Fitting a nanobody to a death-on-curing family toxin

How does a binder cover a greasy surface that has charges around its edges? This largely helical site, on a type II toxin-antitoxin system death-on-curing family toxin from Enterobacteriaceae, mixes hydrophobic side chains with acidic and basic ones. A binder must bury the former without stranding the latter.

Target: MRHISPEELIALHDANINRYGGLPGMSDPGRAEAIIGRVQASVAYEEITDLFEVSATYLVATARGHIFNDANKRTALNSALLFLRRNGVQV

Starting nanobody: QVQLQESGGGLVQPGGSLRLSCAASGRIPDLNIMSWFRQAPGKEREFVAVAVFEFGLKFYADSVQGRFTVSRDDAKNTVYLQMNSLKPEDTAVYYCAIELFDDYGFGTRYWGQGTQVTVSA

In silico complex, binder last:
């Protein structure tokens, strides 16, 4: 399965701010790497193999993680959808 | 710790309906992942449905799409699996699961004990 990188998550957030407005940037620069790494570790540790479950993990971990100053929920949704599309799910 | 208990299983004829309940003990943070799985005899446990209620997001396995629906009763901390148009192939032990996350994205999954669903003439 093909995961989302921290750089891709940041790019999704930048696009959301450009399109919808809001405060740009991150509250903690290292948090994107940490949260993405933990999503991937959690998926491996719990042996989560279904793509929809992994997508939900990206959604919740990103939304809860307070990575960005604004737009965390929309970015979390976008990351979950990107994960599904990258892995061949039409959404 | 969170404990989950499924109920509502039983014997039903093909074409019938059942509603499974998953009751959680303890406090459940609003942002979580609720899932349903099933395991037939001699088979691996398989995904049935997942929901993130705070986002209104629900996904279903292809084999149950259009027949099964996940919902929640916020007042009772209970999640439901409505199963319509049941087929013999739906016969399995059904499990609910919840995944809870810390502030850094680490998830821990908790499983229920399972409830038997049998679909036969």
């Amino acid at each position: 399965m093909r995961h989302i990188s921290p750089e891709e998550l940041i790019a999704l957030h930048d696009a959301n701010i450009n399109r919808y407005g809001g405060l740009p940037g991150m509250s903690d620069p290292g948090r994107a790497e940490a949260i993405i790494g933990r999503v991937q570790a959690s998926v491996a540790y719990e042996e989560i193999t279904d793509l929809f479950e992994v997508s939900a993990t990206y959604l919740v971990a990103t939304a809860r993680g307070h990575i960005f100053n604004d737009a965390n929920k929309r970015t979390a949704l976008n990351s979950a959808l990107l994960f599904l599309r990258r892995n061949g799910v039409q959404v | 710790q969170v404990q989950l208990q499924e109920s509502g299983g039983g014997l039903v004829q093909p074409g019938g309906s059942l509603r499974l309940s998953c009751a959680a003990s303890g406090r459940i943070p609003d942002l979580n992942i609720m899932s349903w799985f099933r395991q037939a005899p001699g088979k691996e446990r398989e995904f049935v449905a997942v929901a993130v209620f705070e986002f209104g997001l629900k996904f279903y396995a292809d084999s149950v799409q259009g027949r099964f629906t996940v919902s929640r009763d916020d007042a009772k901390n209970t999640v439901y699996l409505q199963m319509n148009s049941l087929k013999p192939e739906d016969t399995a032990v059904y499990y609910c699961a919840i995944e809870l996350f810390d502030d850094y994205g680490f998830g821990t999954r908790y499983w229920g004990q399972g409830t038997q669903v049998t679909v036969s003439a």

All structures and binding outcomes here come from computed predictions, not measurements. Residues are numbered sequentially along each chain, rather than by an antibody scheme. Each variant mutates the template, the best nanobody so far, and is compared with it.

Is Val52Ala predicted to weaken or strengthen association with the target?

Result: It weakens it. In CDR2, Val52 rests against the target's Ala56, Leu59 and Val60. The variant has no reliable pose, but losing two methyl groups probably leaves this hydrophobic patch poorly covered.

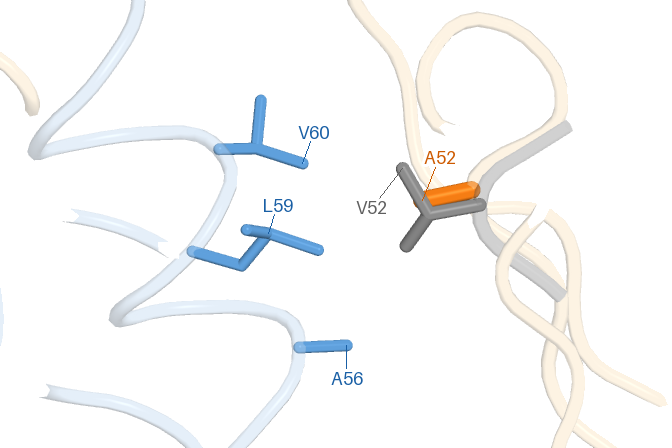
Val52Ala beside target Ala56, Leu59 and Val60, with the old side chain gray, the new one orange and target residues blue. These views use one predicted model apiece and draw its polar contacts as dashes; the text counts only contacts that most of the models share.

How is Gly105Phe expected to change binding?

Result: It erodes it. Gly105 in CDR3 only grazes the target's Arg38 and Ala61. The model cannot place the variant with confidence; a rigid ring may be hard to accommodate here.

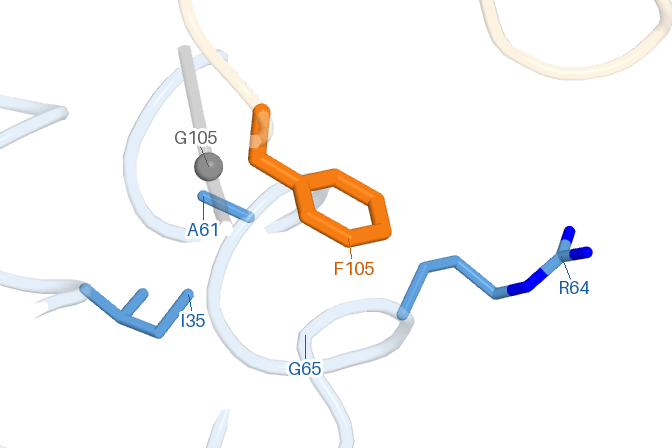
Gly105Phe with target Ile35, Ala61, Arg64 and Gly65.

Is the variant with Leu31Lys and Phe106Tyr modelled as a poorer binder than the template?

Result: Yes, a poorer one. Leu31 in CDR1 lies against the target's Val60 and Arg64, while Phe106 in CDR3 brushes its Arg38. No dependable pose emerges. Lysine could be repelled by Arg64, but the two mutations' effects cannot be separated.

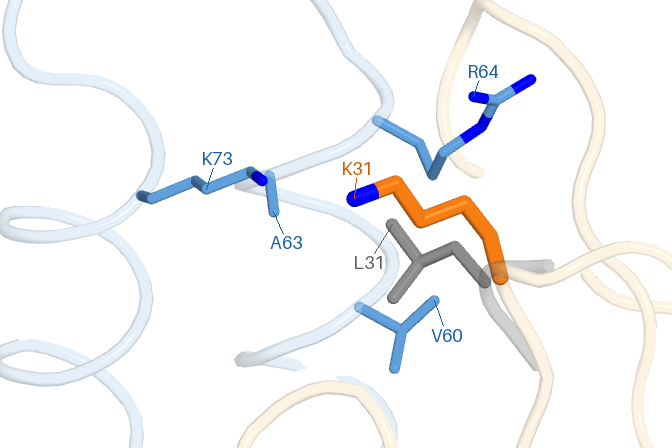
Leu31Lys with target Val60, Ala63, Arg64 and Lys73.

Is Leu57Ile a predicted gain or loss for binding?

Result: Seemingly neither. Leu57 in CDR2 hardly reaches the target's Leu59 and Leu77, so moving its branch point may matter little. The variant's pose is uncertain, and the template stays.

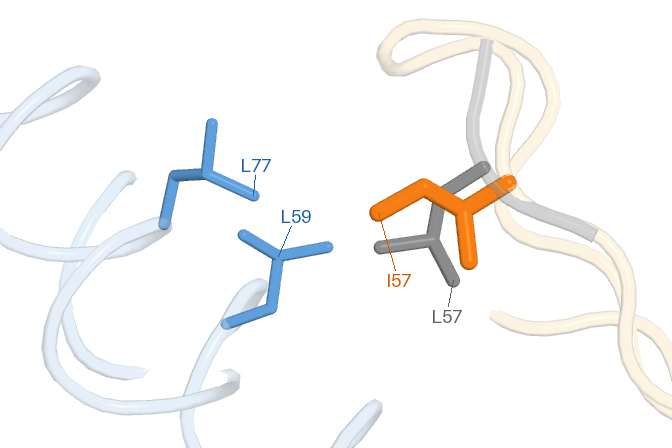
Leu57Ile near target Leu59 and Leu77.

Do Ile33Leu and Phe55Gly together weaken or strengthen the computed association?

Result: They weaken it. Ile33 in CDR1 covers the target's Ala56, Thr57 and Val60, and Phe55 in CDR2 covers its Leu59, Ala63 and Lys73. One contact is reshaped and the other stripped of its side chain; with no trustworthy pose, either could be responsible.

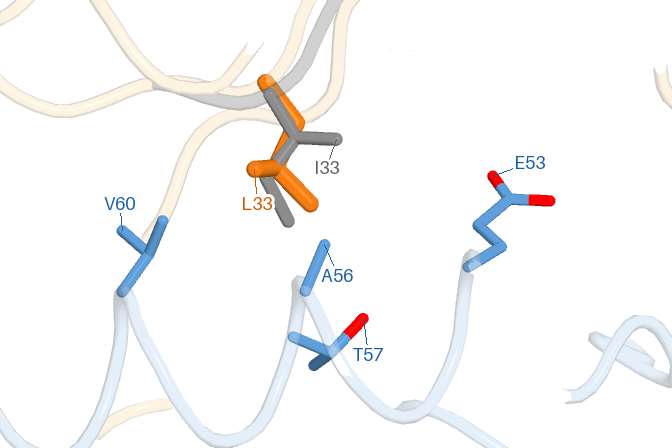
Ile33Leu with target Glu53, Ala56, Thr57 and Val60.

What does Val50Trp do to predicted binding?

Result: It erodes it. Val50 in CDR2 meets the target's Phe52. The variant's placement is unresolved, but a bulky indole plausibly overfills a space suited to valine.

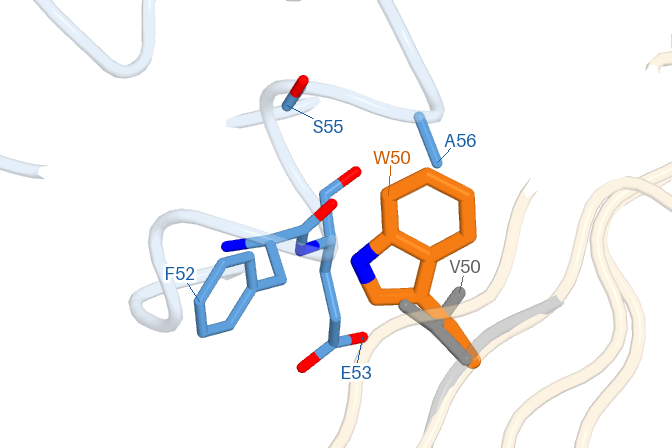
Val50Trp laid onto the template's pose, with target Phe52, Glu53, Ser55 and Ala56.

Is Phe55Gly alone expected to give a poorer binder than the template?

Result: Yes, a poorer binder. Glycine offers nothing to replace the ring lying across the target's Leu59, Ala63 and Lys73, and no convincing pose is found. This mutation is harmful by itself, so the earlier pair cannot establish a cost for Ile33Leu.

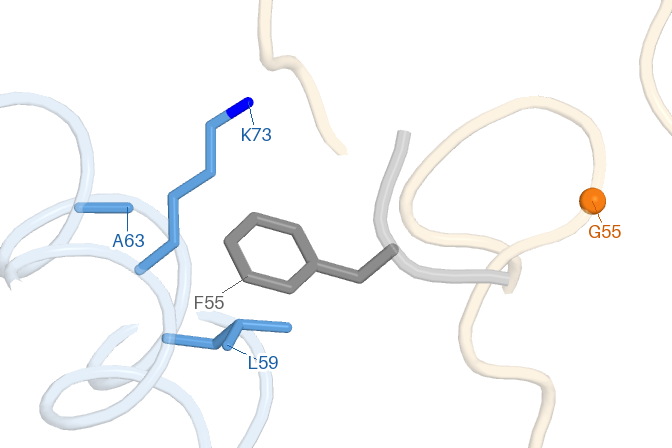
Phe55Gly laid onto the template's pose, with target Leu59, Ala63 and Lys73.

Does the model count Leu31Val as a gain or a loss?

Result: Seemingly a loss. Valine is shorter and branches closer to the backbone, which may suit this template's contact with the target's Val60 and Arg64 less well. The pose is too uncertain to tell.

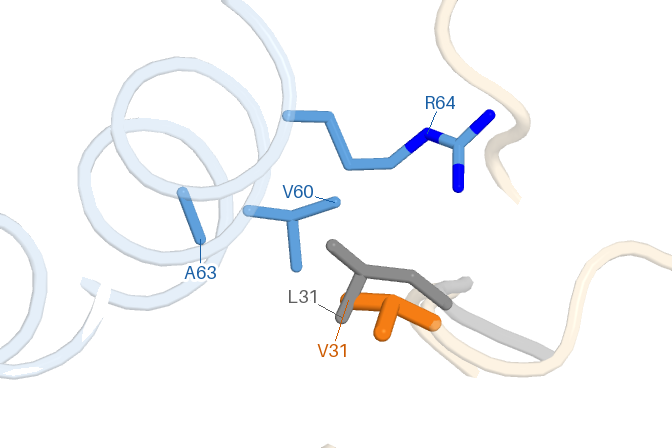
Leu31Val with target Val60, Ala63 and Arg64.

Does Val52Ile weaken or strengthen the modelled association?

Result: It weakens it, and leaves no reliable pose. Since both alanine and isoleucine fare worse, the space against the target's Ala56, Leu59 and Val60 appears closely matched to valine.

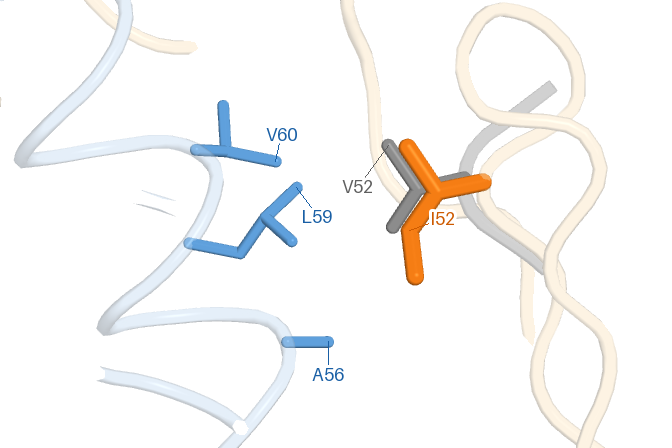
Val52Ile with target Ala56, Leu59 and Val60.

How does Val50Met change computed binding?

Result: It erodes it. Methionine is more flexible than tryptophan, yet it too gives no credible pose. Both results suggest that a compact side chain belongs against the target's Phe52.

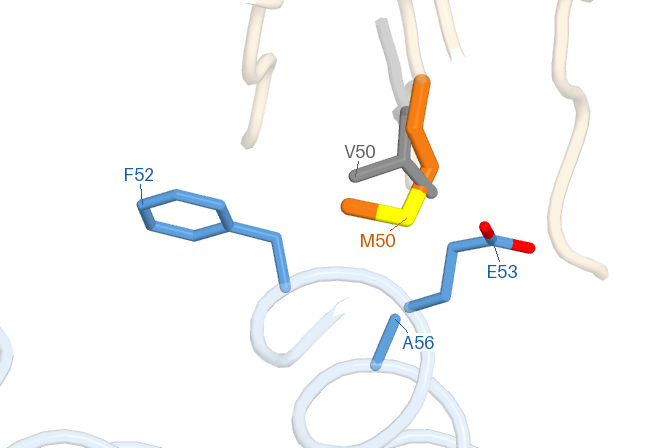
Val50Met with target Phe52, Glu53 and Ala56.

Is Gly107Ala predicted to give a poorer binder than the template?

Result: No, a better binder. Gly107 in CDR3 skims the target's Ser42 and Glu46, whereas Ala107 makes a backbone hydrogen bond to Ser42. The binder's Glu99 now packs against target Thr57, and its Arg109 hydrogen-bonds to the backbone of target Glu46, although its Asp103 loses a salt bridge to target Arg64. Alanine restricts backbone motion and may settle the loop into this arrangement. This variant becomes the template.

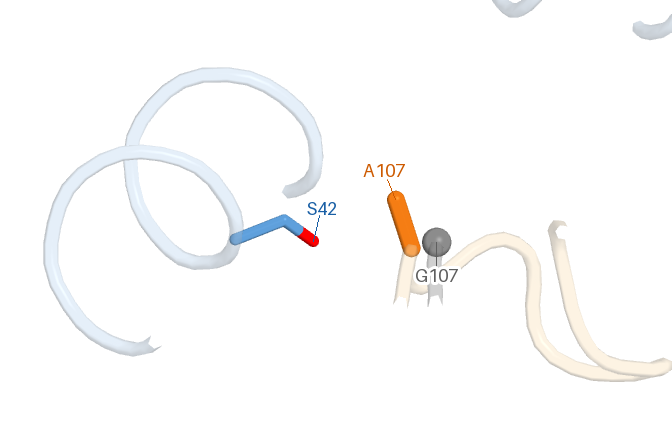
Gly107Ala beside target Ser42.

Is Glu99Gln a gain or a loss for predicted binding?

Result: Seemingly a gain. Glu99 in CDR3 touches and hydrogen-bonds to the target's Thr57, but sits near its negatively charged Glu53. Glutamine keeps the hydrogen bond and packs against target Ile48. Removing the repulsion while preserving a polar group likely explains the benefit. Gln99 joins Ala107 in the template.

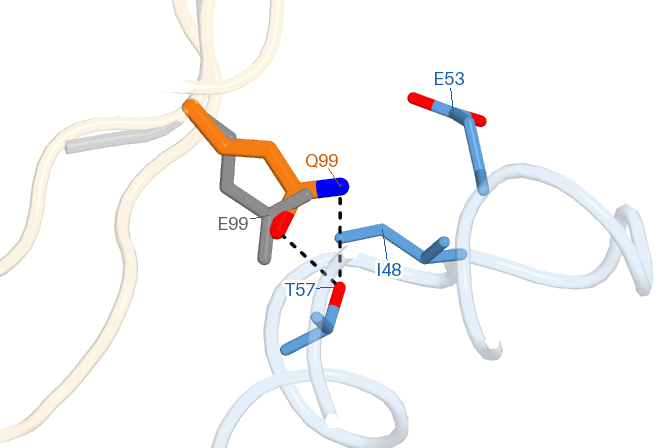
Glu99Gln with target Ile48, Glu53 and Thr57.

Is Phe55Leu expected to weaken or strengthen association?

Result: It does neither. Leucine retains contact with the target's Leu59 and Lys73 but loses Ala63, while the binder's Phe101 gains contact with target Thr57. Hydrophobic cover seems sufficient without an aromatic ring. The template keeps Phe55.

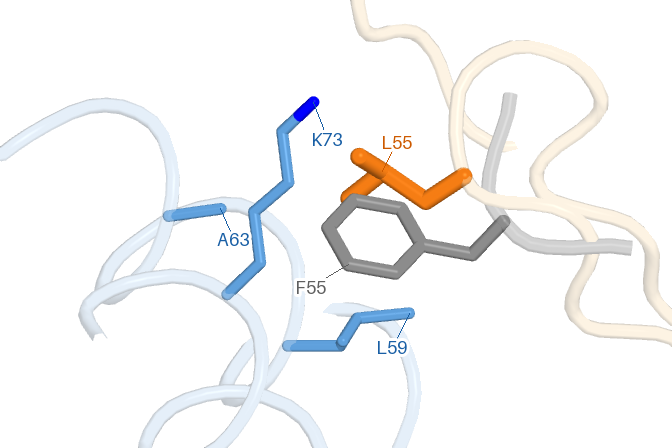
Phe55Leu with target Leu59, Ala63 and Lys73.

How do Phe55Pro and Phe59Ile together affect modelled binding?

Result: They leave it about as it is. Proline still reaches the target's Leu59, Ala63 and Lys73. At binder position 59 in CDR2, isoleucine keeps target Phe52 but loses Leu84. New contacts may compensate: the binder's Glu54 forms a salt bridge with target Lys73, and its framework Phe37 meets target Asp50. Neither mutation is carried forward.

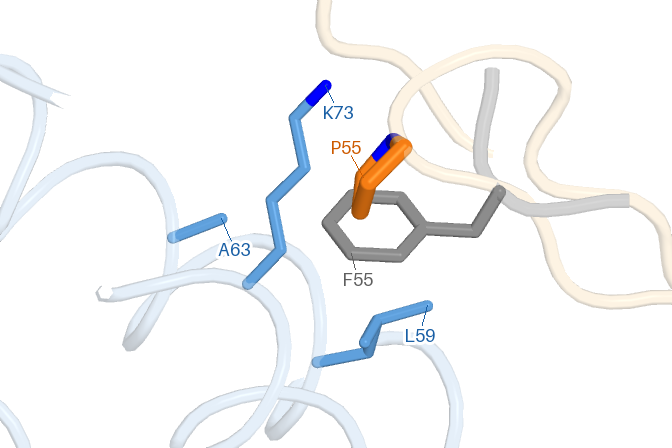
Phe55Pro with target Leu59, Ala63 and Lys73.

Is the variant with Phe55Trp and Tyr104Trp a poorer binder than the template in the prediction?

Result: Yes, far poorer. Trp55 touches the same target residues as phenylalanine, and Trp104 in CDR3 preserves the backbone hydrogen bond to target Arg38. The binder's Phe101 even gains target Thr57. These contacts do not explain the drop, and neither tryptophan can be singled out.

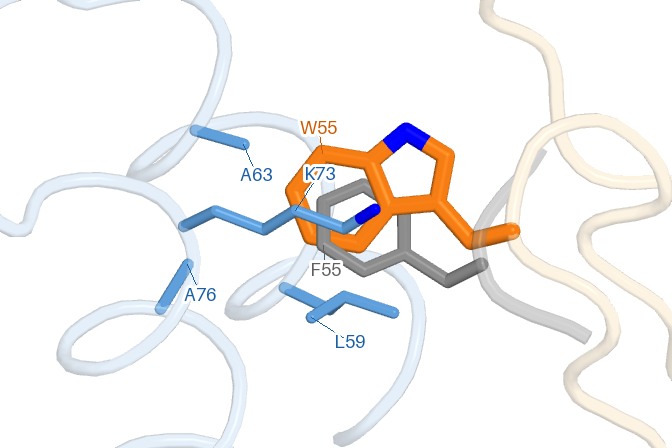
Phe55Trp with target Leu59, Ala63, Lys73 and Ala76.

Do Leu31Gly and Gly105Leu amount to a computed gain or loss?

Result: Seemingly a gain. Leu31 packs on the target's Arg64 in the template; Gly31 hardly touches it, and Leu105 takes over the contact. The binder's Phe101 trades target Ala61 and Arg64 for Thr57, its Phe37 reaches target Asp50, and its Arg109 adds a hydrogen bond to the backbone of target Glu47. Leucine may fit along arginine's hydrocarbon stem where phenylalanine did not, perhaps using room freed at position 31. Neither mutation is tested alone, so the credit belongs to the pair, and both enter the template.

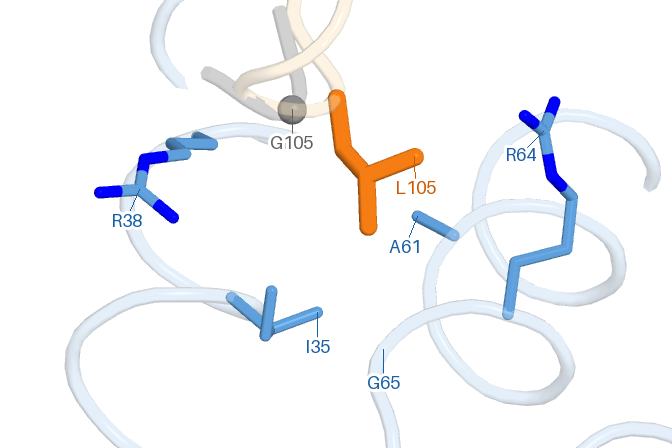
Gly105Leu with target Ile35, Arg38, Ala61, Arg64 and Gly65.

Are Ile33Phe and Phe55Val predicted to weaken or strengthen association?

Result: They weaken it greatly. Phe33 keeps the target's Ala56 and Thr57 but exchanges Val60 for Glu53, while Val55 retains only target Leu59. The binder's Gln99 and Tyr104 lose their hydrogen bonds to target Thr57 and Arg38. New ones, from binder Ser35 to target Glu53 and from the binder's Phe101 backbone to target Arg64, apparently cannot make up for this. Reduced hydrophobic cover is a plausible cause, though the mutations' shares are unknown. The template stays.

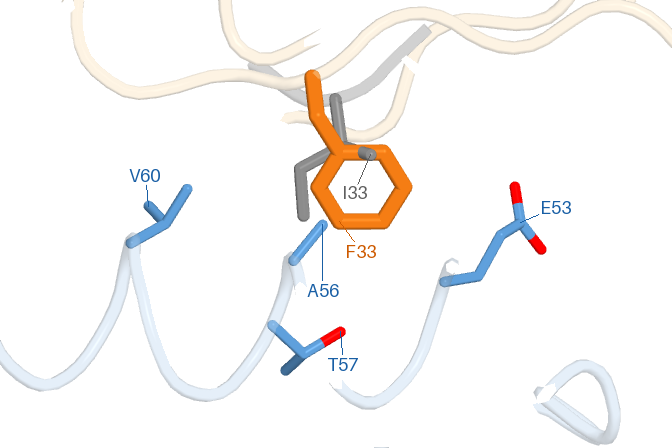
Ile33Phe with target Glu53, Ala56, Thr57 and Val60.

The best design carries Leu31Gly, Glu99Gln, Gly105Leu and Gly107Ala. It is predicted to bind far better than the starting nanobody, and its interface is modelled with confidence.

Final nanobody: QVQLQESGGGLVQPGGSLRLSCAASGRIPDGNIMSWFRQAPGKEREFVAVAVFEFGLKFYADSVQGRFTVSRDDAKNTVYLQMNSLKPEDTAVYYCAIQLFDDYLFATRYWGQGTQVTVSA

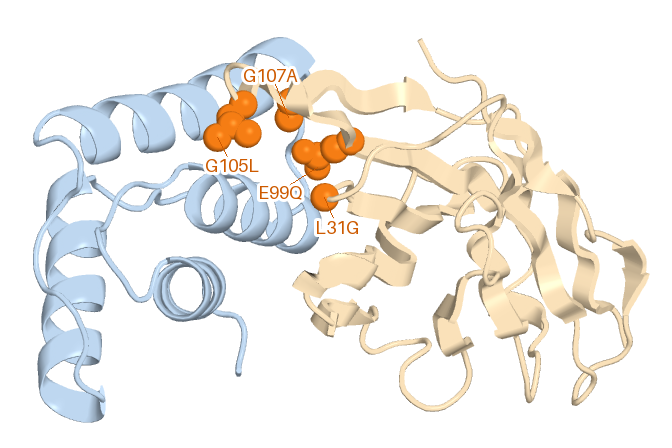
The final complex, with the target pale blue, the binder pale orange and side chains that differ from the start as orange spheres.

What does this target want? The predictions favor closely fitted hydrophobic cover over its Phe52, Ala56, Leu59 and Val60. The binder supplies this with Ile33, compact valines at 50 and 52, and the rings of Phe47, Phe59 and Phe101. Binder position 55 needs a nonpolar side chain reaching target Leu59 and Lys73: phenylalanine or leucine serves, as does proline alongside Ile59.

In the binder's CDR3, the models favor neutral, polar Gln99 near target Glu53, small Ala107 with its backbone bonded to target Ser42, and Leu105 against target Arg64 when paired with Gly31. The binder's Arg109 supplies a salt bridge to target Glu53, and its Tyr104 backbone holds target Arg38.

The predictions argue against a negative charge at binder position 99, larger side chains at 50, resizing Val52 and glycine at 55. Valine at 31 and phenylalanine at 105 also fare worse in the starting design. The largest predicted losses come from Phe55Trp with Tyr104Trp and from Ile33Phe with Phe55Val, so these combinations are best avoided.